# An antibody Fv against a single-stranded DNA-binding protein

The target was a single-stranded DNA-binding protein from Chloroflexota.

Target sequence: MVSLNKLMLIGNVGTDPDMRYTPNGKAVTTFRLAVTRRFNGPDGEKQDDTEWFTAVTWNALAEQCSQWLTKGRRVFVEGRIKSNSWTGADGVTRFSNEIIASRVLFLDRGENQSNGGERQPVAAQASPDSQESSPSQGSEEDLPW

Starting Fv, numbered sequentially along each chain: VH: QVQLQESGPGLVKPSETLSLTCTVSGFDIDWGYWHWVRQAPGKGLEWLGVIYYNGETYYNTPFTSRLTISVDTSKNQFSLKLSSVTAADTAVYYCARDQQQYFSHWGQGTLVTVSS VL: EIVLTQSPDFQSVTPKEKVTITCRASQSVRNYLHWYQQKPDQSPKLLIKHATTLESGIPSRFSGSGSGTDFTLTINSLEAEDAATYYCQQGFLGKATFGQGTKLEIK

Predicted starting complex, target first:
Amino acid sequence: MVSLNKLMLIGNVGTDPDMRYTPNGKAVTTFRLAVTRRFNGPDGEKQDDTEWFTAVTWNALAEQCSQWLTKGRRVFVEGRIKSNSWTGADGVTRFSNEIIASRVLFLDRGENQSNGGERQPVAAQASPDSQESSPSQGSEEDLPW
Amino acid sequence: QVQLQESGPGLVKPSETLSLTCTVSGFDIDWGYWHWVRQAPGKGLEWLGVIYYNGETYYNTPFTSRLTISVDTSKNQFSLKLSSVTAADTAVYYCARDQQQYFSHWGQGTLVTVSS
Amino acid sequence: EIVLTQSPDFQSVTPKEKVTITCRASQSVRNYLHWYQQKPDQSPKLLIKHATTLESGIPSRFSGSGSGTDFTLTINSLEAEDAATYYCQQGFLGKATFGQGTKLEIK
Repeated sequence: MVSLNKLMLIGNVGTDPDMRYTPNGKAVTTFRLAVTRRFNGPDGEKQDDTEWFTAVTWNALAEQCSQWLTKGRRVFVEGRIKSNSWTGADGVTRFSNEIIASRVLFLDRGENQSNGGERQPVAAQASPDSQESSPSQGSEEDLPW
Repeated sequence: QVQLQESGPGLVKPSETLSLTCTVSGFDIDWGYWHWVRQAPGKGLEWLGVIYYNGETYYNTPFTSRLTISVDTSKNQFSLKLSSVTAADTAVYYCARDQQQYFSHWGQGTLVTVSS
Repeated sequence: EIVLTQSPDFQSVTPKEKVTITCRASQSVRNYLHWYQQKPDQSPKLLIKHATTLESGIPSRFSGSGSGTDFTLTINSLEAEDAATYYCQQGFLGKATFGQGTKLEIK
């Protein structure tokens, strides 16, 4: 049986990355990612729709993201989607949708010769987010068998 | 601008359940890491446990059988229940928000006394 | 399980002197060691995060150093308002612990 679970996102980092170690000693870095699409509203006015994702990075990638990401950076994230659920004190089942990243690329440094963490608008972006003709808007992930 | 405020009864009888609520303002509780810490009178800080944005919980070992931390996202609150309390559970209870494994925000603390 | 041991437990100090408080972890916490100040009847206040980084709004007379298992909080030129209890805290491996605290008093 063949399955595919692939998610690719371009957006802006919405929180400073949060690196910690799990109880079994694995490095994990998480951050929020804002993915915005622009569309025409009822009157033809440009409107924005922002989706928020939680990016989860592991091991070496987690250490890289913790070292180099900051709030506001523009990134490409590729990975698989994972849903978590739990039931709160009010009896309501809640969901957390995460992208388990296999690759994170910085997109706002390509035109700057500095190796620092300088941020600038992404002008050379090959795959713009929701502000062009909206191509609708997904590694090799581990296959445990 | 993120603010945390503990609330709940200040007096609890022995063998009953201590129940506290932390109300969070200025930040959505569906992201982050939310802790309870206590301090017995004249003593040091004691970490009790945490609930993660994804529902995972981790408890300090002595409390694993008595402690429950839960969340109510509709009220932007998280809660503490500590069962079978004794006088040793008398303390000031703090809720706290964790960022990058340090406690960036603390509630004002609420004293809970366990007494008949 | 990670135990944090502070030294000293108590110190009586003269204003304008340098104060050093140590925190030793029972195993490496890398740089995930943080320092707090607590005055009577108040919540703890973050001073130093990740061993060496001064929290915004904290006076520059406070500094932190160390990594792994041995950490130091330094107060250069102590002021009267620094009389408080100081705690180290680690969050490595998903569970937090605090040191037992160091109480500073002014002579």

All structures and binding outcomes described here were computed, not measured.

## 1. VL G94M

On this prediction, G94M would make binding about the same as in the starting design, which remained the baseline. VL Gly94, in CDR-L3, only grazed target Tyr21. Methionine lay against target Arg20, Tyr21 and Thr22, and VH Gln101 gained a hydrogen bond to the backbone of target Met19. These added contacts brought no evident advantage.

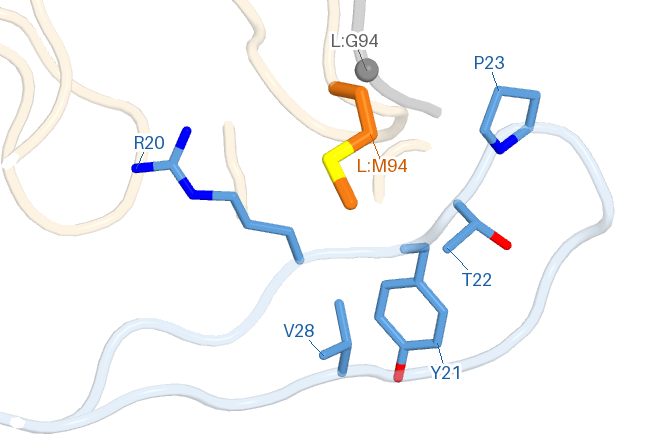
VL G94M beside target Arg20, Tyr21, Thr22 and Pro23, with the old residue in gray, the new in orange and the target's residues in blue. In every panel, a dashed line is a polar contact in that particular model; the discussion ignores those that don't recur across predictions.

## 2. VH D98E

Against the baseline, D98E was predicted to leave the Fv a poorer binder, and it was set aside. VH Asp98, in CDR-H3, formed a salt bridge with target Arg20 while lying near the like charge of target Asp18. Glutamate kept the bridge and escaped that repulsion, but its extra methylene may have unsettled the surrounding fit. VH Tyr52 and Tyr53 gained contacts with target Arg20 and Thr30, respectively, whereas VH Tyr33 lost its hydrogen bond to target Thr30 and VL Arg30 its packing against target Tyr21.

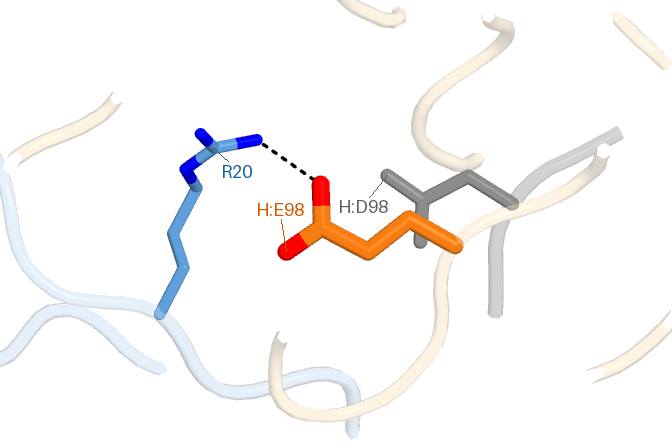
VH D98E with target Arg20.

## 3. VL R30W

The model indicated that R30W weakened the interface, so the baseline stood. VL Arg30, in CDR-L1, both rested against target Tyr21 and hydrogen-bonded to it. Tryptophan preserved only the packing, suggesting that a rigid ring was an incomplete replacement for a flexible chain with a polar tip.

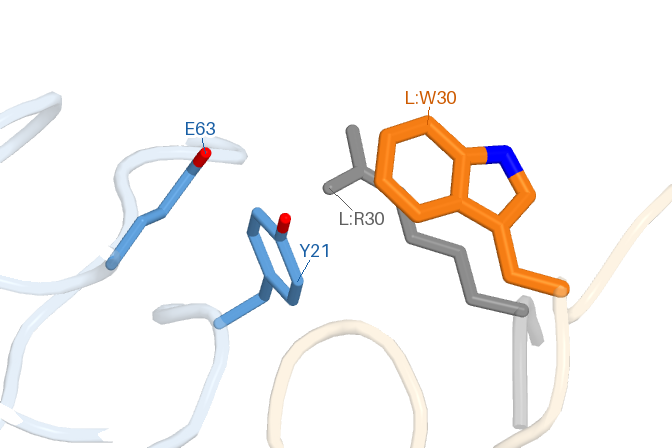
VL R30W with target Tyr21 and Glu63.

## 4. VL F92M

By this calculation, F92M would make little difference to binding, and it was not adopted. VL Phe92, in CDR-L3, packed against target Tyr21, as did methionine. A sizeable nonpolar side chain apparently sufficed, even without an aromatic ring.

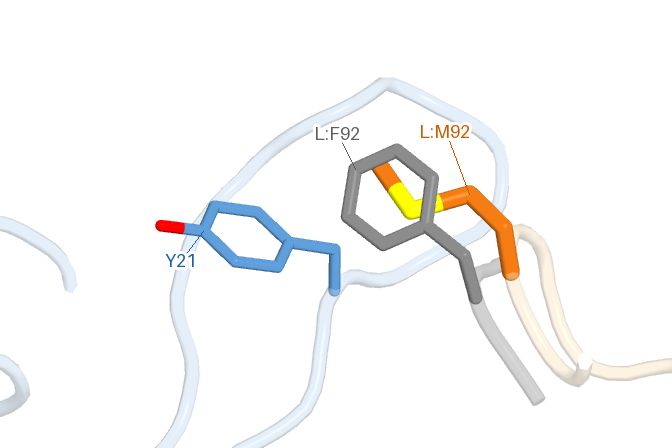
VL F92M with target Tyr21.

## 5. VH Y58S

Y58S was predicted to leave binding essentially unchanged, and the baseline was retained. Neither tyrosine nor serine at this CDR-H2 position made a persistent contact with the target, consistent with the negligible effect of removing the ring.

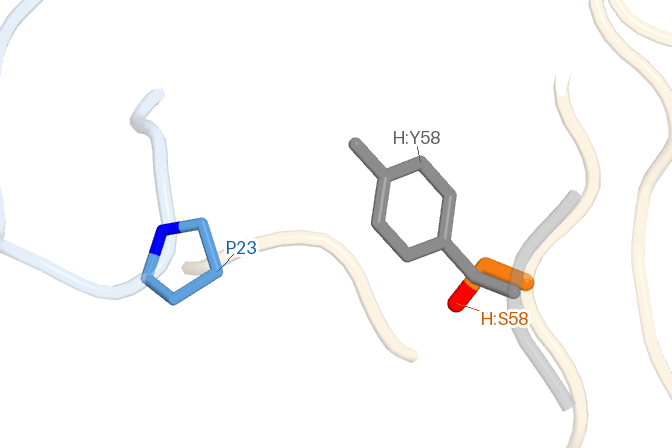
VH Y58S with target Pro23.

## 6. VH N54Q

In the model, N54Q weakened the interface, and the candidate was dropped. VH Asn54, in CDR-H2, lightly brushed target Asn84, Trp86, Ser96 and Glu98. The longer glutamine formed a hydrogen bond to target Glu98, while the bond between VH Tyr33 and target Thr30 disappeared. This exchange did not clearly explain the decline.

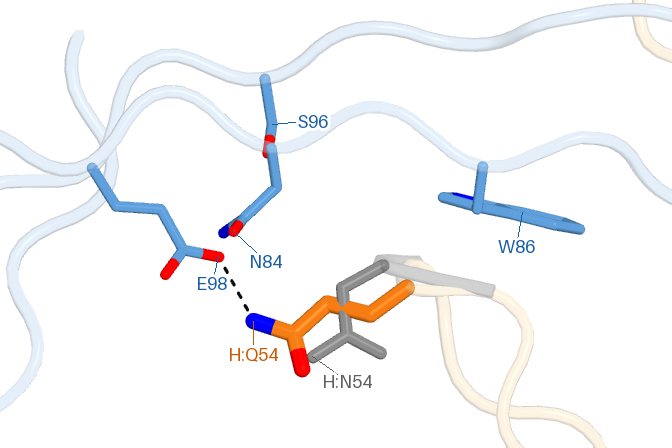
VH N54Q with target Asn84, Trp86, Ser96 and Glu98.

## 7. VL F92R

On this prediction, F92R would make binding weaker, so phenylalanine stayed. Arginine gave up the packing of VL Phe92 against target Tyr21 and made only a glancing contact with target Gly25. Its charged, strongly hydrated end was probably less suited to covering an aromatic ring than phenylalanine or methionine had been.

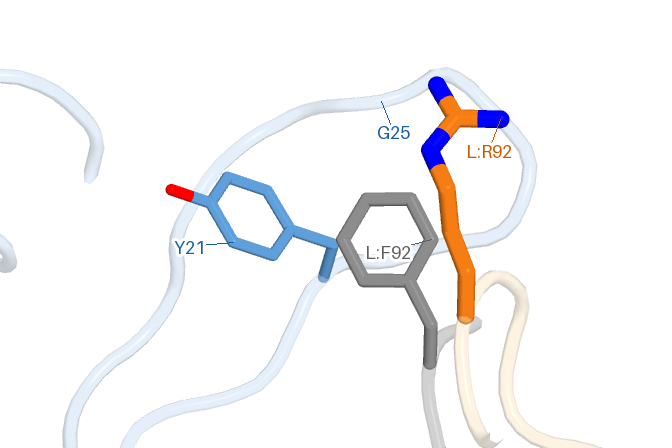
VL F92R with target Tyr21 and Gly25.

## 8. VL R30K

Against the baseline, R30K was predicted to make the Fv a better binder, and this candidate became the new baseline. Like arginine, VL Lys30 packed against target Tyr21 and hydrogen-bonded to it. Lysine thus retained the flexibility and charge that tryptophan lacked, but the contacts did not explain its advantage over arginine.

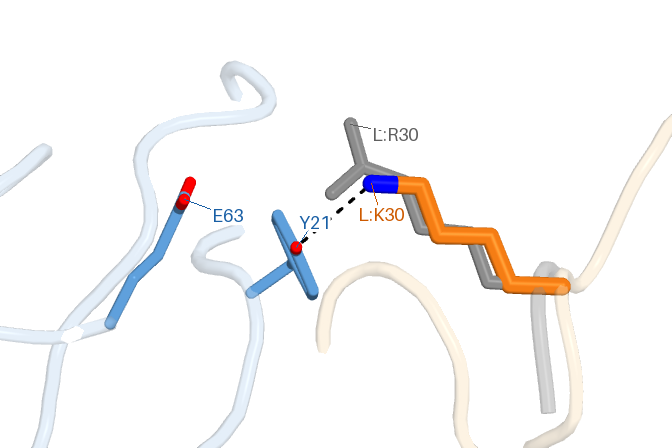
VL R30K with target Tyr21 and Glu63.

## 9. VL F92S

The model indicated that F92S weakened the interface relative to the new baseline, and it was discarded. Where VL Phe92 had leaned on target Tyr21, serine found no lasting contact with the target. Small and polar, it presumably lacked the nonpolar surface that phenylalanine and methionine both supplied.

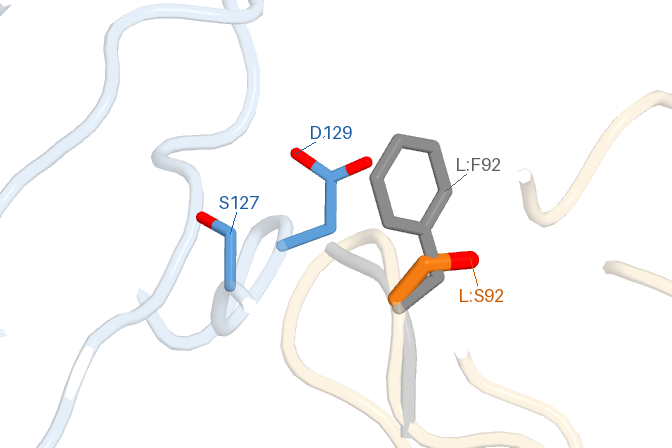
VL F92S with target Ser127 and Asp129, the previous binder superimposed on the new pose.

## 10. VH Q99Y

By this calculation, Q99Y would make binding stronger, and it joined VL R30K in the baseline. VH Gln99, in CDR-H3, had scarcely reached target Asp18. Tyrosine lay against target Asp16 and Asp18 and hydrogen-bonded to the backbone of the intervening Pro17. VH Gln101 and the backbone of VL Leu93 also gained hydrogen bonds to the backbone of target Tyr21. A broad, uncharged ring plausibly suited this acidic stretch and may have helped seat the neighbouring residues.

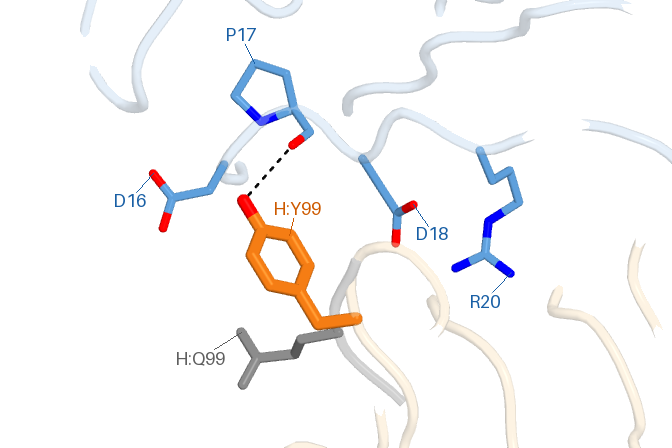
VH Q99Y with target Asp16, Pro17, Asp18 and Arg20.

## 11. VH Y33R

Against the baseline, Y33R was predicted to leave the Fv a far poorer binder, and it was rejected. VH Tyr33, in CDR-H1, packed against target Arg20 and hydrogen-bonded to target Thr30. Arginine kept the packing and traded the hydrogen bond for a salt bridge with target Asp18, but placed a positive charge beside target Arg20.

Although VH Tyr52 gained packing against target Arg20, VH Asp98 lost its salt bridge to that residue. VH Gln100 also lost its packing against target Asp18, and VH Gln101 its bond to the backbone of target Tyr21. Repulsion and the disturbance of CDR-H3 probably outweighed the new ion pair.

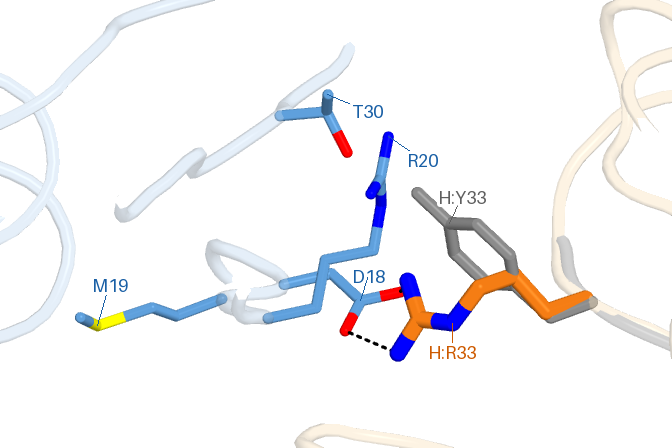
VH Y33R with target Asp18, Met19, Arg20 and Thr30.

## 12. VH Y33Q

In the model, Y33Q weakened the interface, and tyrosine was kept. Glutamine still lay against target Arg20 but hydrogen-bonded to target Asp18 instead of Thr30, and VH Tyr52 again met target Arg20. VH Gln100 lost its packing against target Asp18, while target Tyr21 lost both the packing of VL Lys30 and its backbone bond with VL Leu93. Since a neutral replacement also fell short, the shape of tyrosine probably mattered, with charge adding to the penalty for arginine.

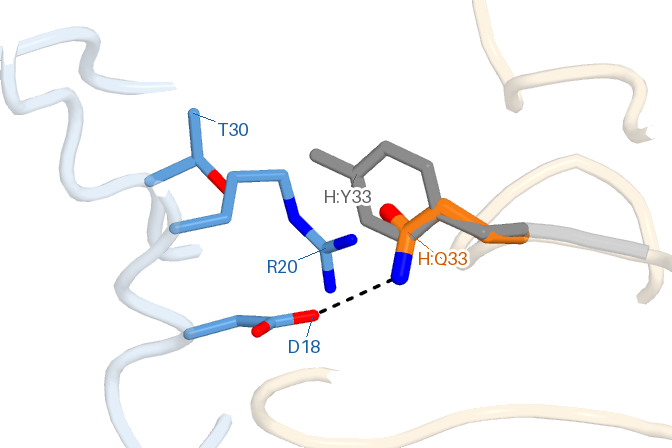
VH Y33Q with target Asp18, Arg20 and Thr30.

## 13. VL T52S

On this prediction, T52S would make no appreciable difference to binding, and the baseline stood. Neither threonine nor serine at this CDR-L2 position consistently engaged the target, so the missing methyl group cost no contact.

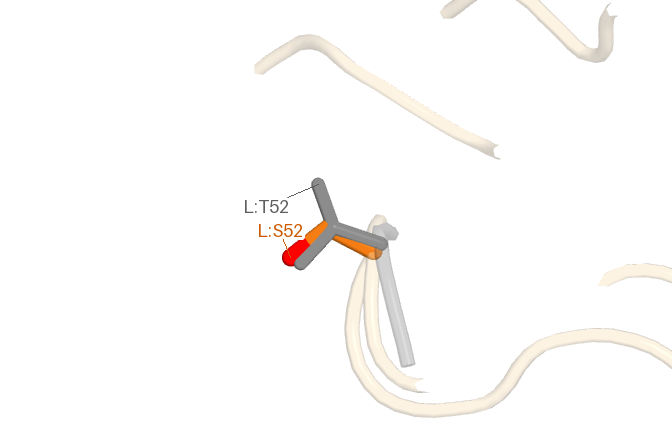
VL T52S, with no target residue near enough to be drawn.

## 14. VH Y52D

Against the baseline, Y52D was predicted to yield a better binder, and it was carried forward. Neither tyrosine nor aspartate at this CDR-H2 position held a stable contact with the target, but their neighbours changed partners. The backbone of VH Tyr53 gained a hydrogen bond to target Trp86, and VH Asn54 gained bonds to target Ser96 and Glu98.

In exchange, hydrogen bonds from VH Tyr33 to target Thr30 and from VH Tyr53 to target Glu98 were lost, as was packing that VH Tyr58 had by then acquired against target Pro23. The benefit appeared indirect, perhaps because the smaller residue let the loop settle differently.

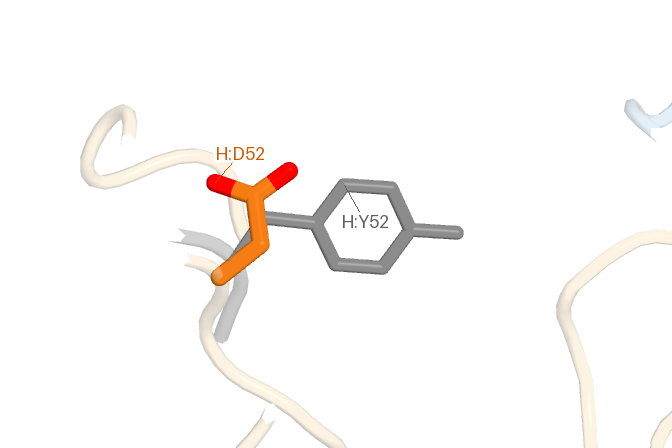
VH Y52D, with no target residue near enough to be drawn.

## The resulting design

The best design combined VL R30K with VH Y52D+Q99Y. It was predicted to bind far better than the starting Fv, and its interface was modelled with confidence.

Final sequence: VH: QVQLQESGPGLVKPSETLSLTCTVSGFDIDWGYWHWVRQAPGKGLEWLGVIDYNGETYYNTPFTSRLTISVDTSKNQFSLKLSSVTAADTAVYYCARDYQQYFSHWGQGTLVTVSS VL: EIVLTQSPDFQSVTPKEKVTITCRASQSVKNYLHWYQQKPDQSPKLLIKHATTLESGIPSRFSGSGSGTDFTLTINSLEAEDAATYYCQQGFLGKATFGQGTKLEIK

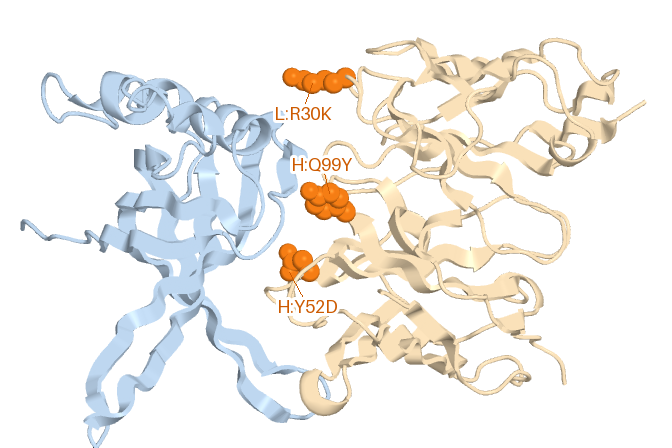
The whole final complex, with the target in pale blue, the Fv in pale orange and the substituted side chains as orange spheres.

## What the predictions favored

The predictions favored close coverage of the target from Asp16 to Pro23. Tyrosine at VH 99 covered the acidic end, alongside VH Gln100. Target Arg20 was best served by a short acidic partner at VH 98 and tyrosine at VH 33, whose hydrogen bond to target Thr30 appeared dispensable. Around target Tyr21, the preferences were lysine at VL 30 and a sizeable nonpolar residue at VL 92, supported by VL Tyr32 and by bonds from VH Gln101 and VL Leu93 to the target backbone.

Elsewhere, the aromatic VH Trp31 and Tyr53 rested against target Thr54, and framework residues VH Val71 and Thr73 met target Trp86 and Arg94, respectively, although none of these positions was varied. In CDR-H2, the favored arrangement paired aspartate at VH 52 with a short, hydrogen-bonding amide at VH 54.

The predictions most disfavored arginine at VH 33, beside target Arg20. They also weighed against glutamine there, the longer glutamine at VH 54 and glutamate at VH 98, tryptophan at VL 30, and charged or small polar residues at VL 92. Several of these substitutions made a new contact while breaking others, so an added bond alone was a poor guide to predicted affinity.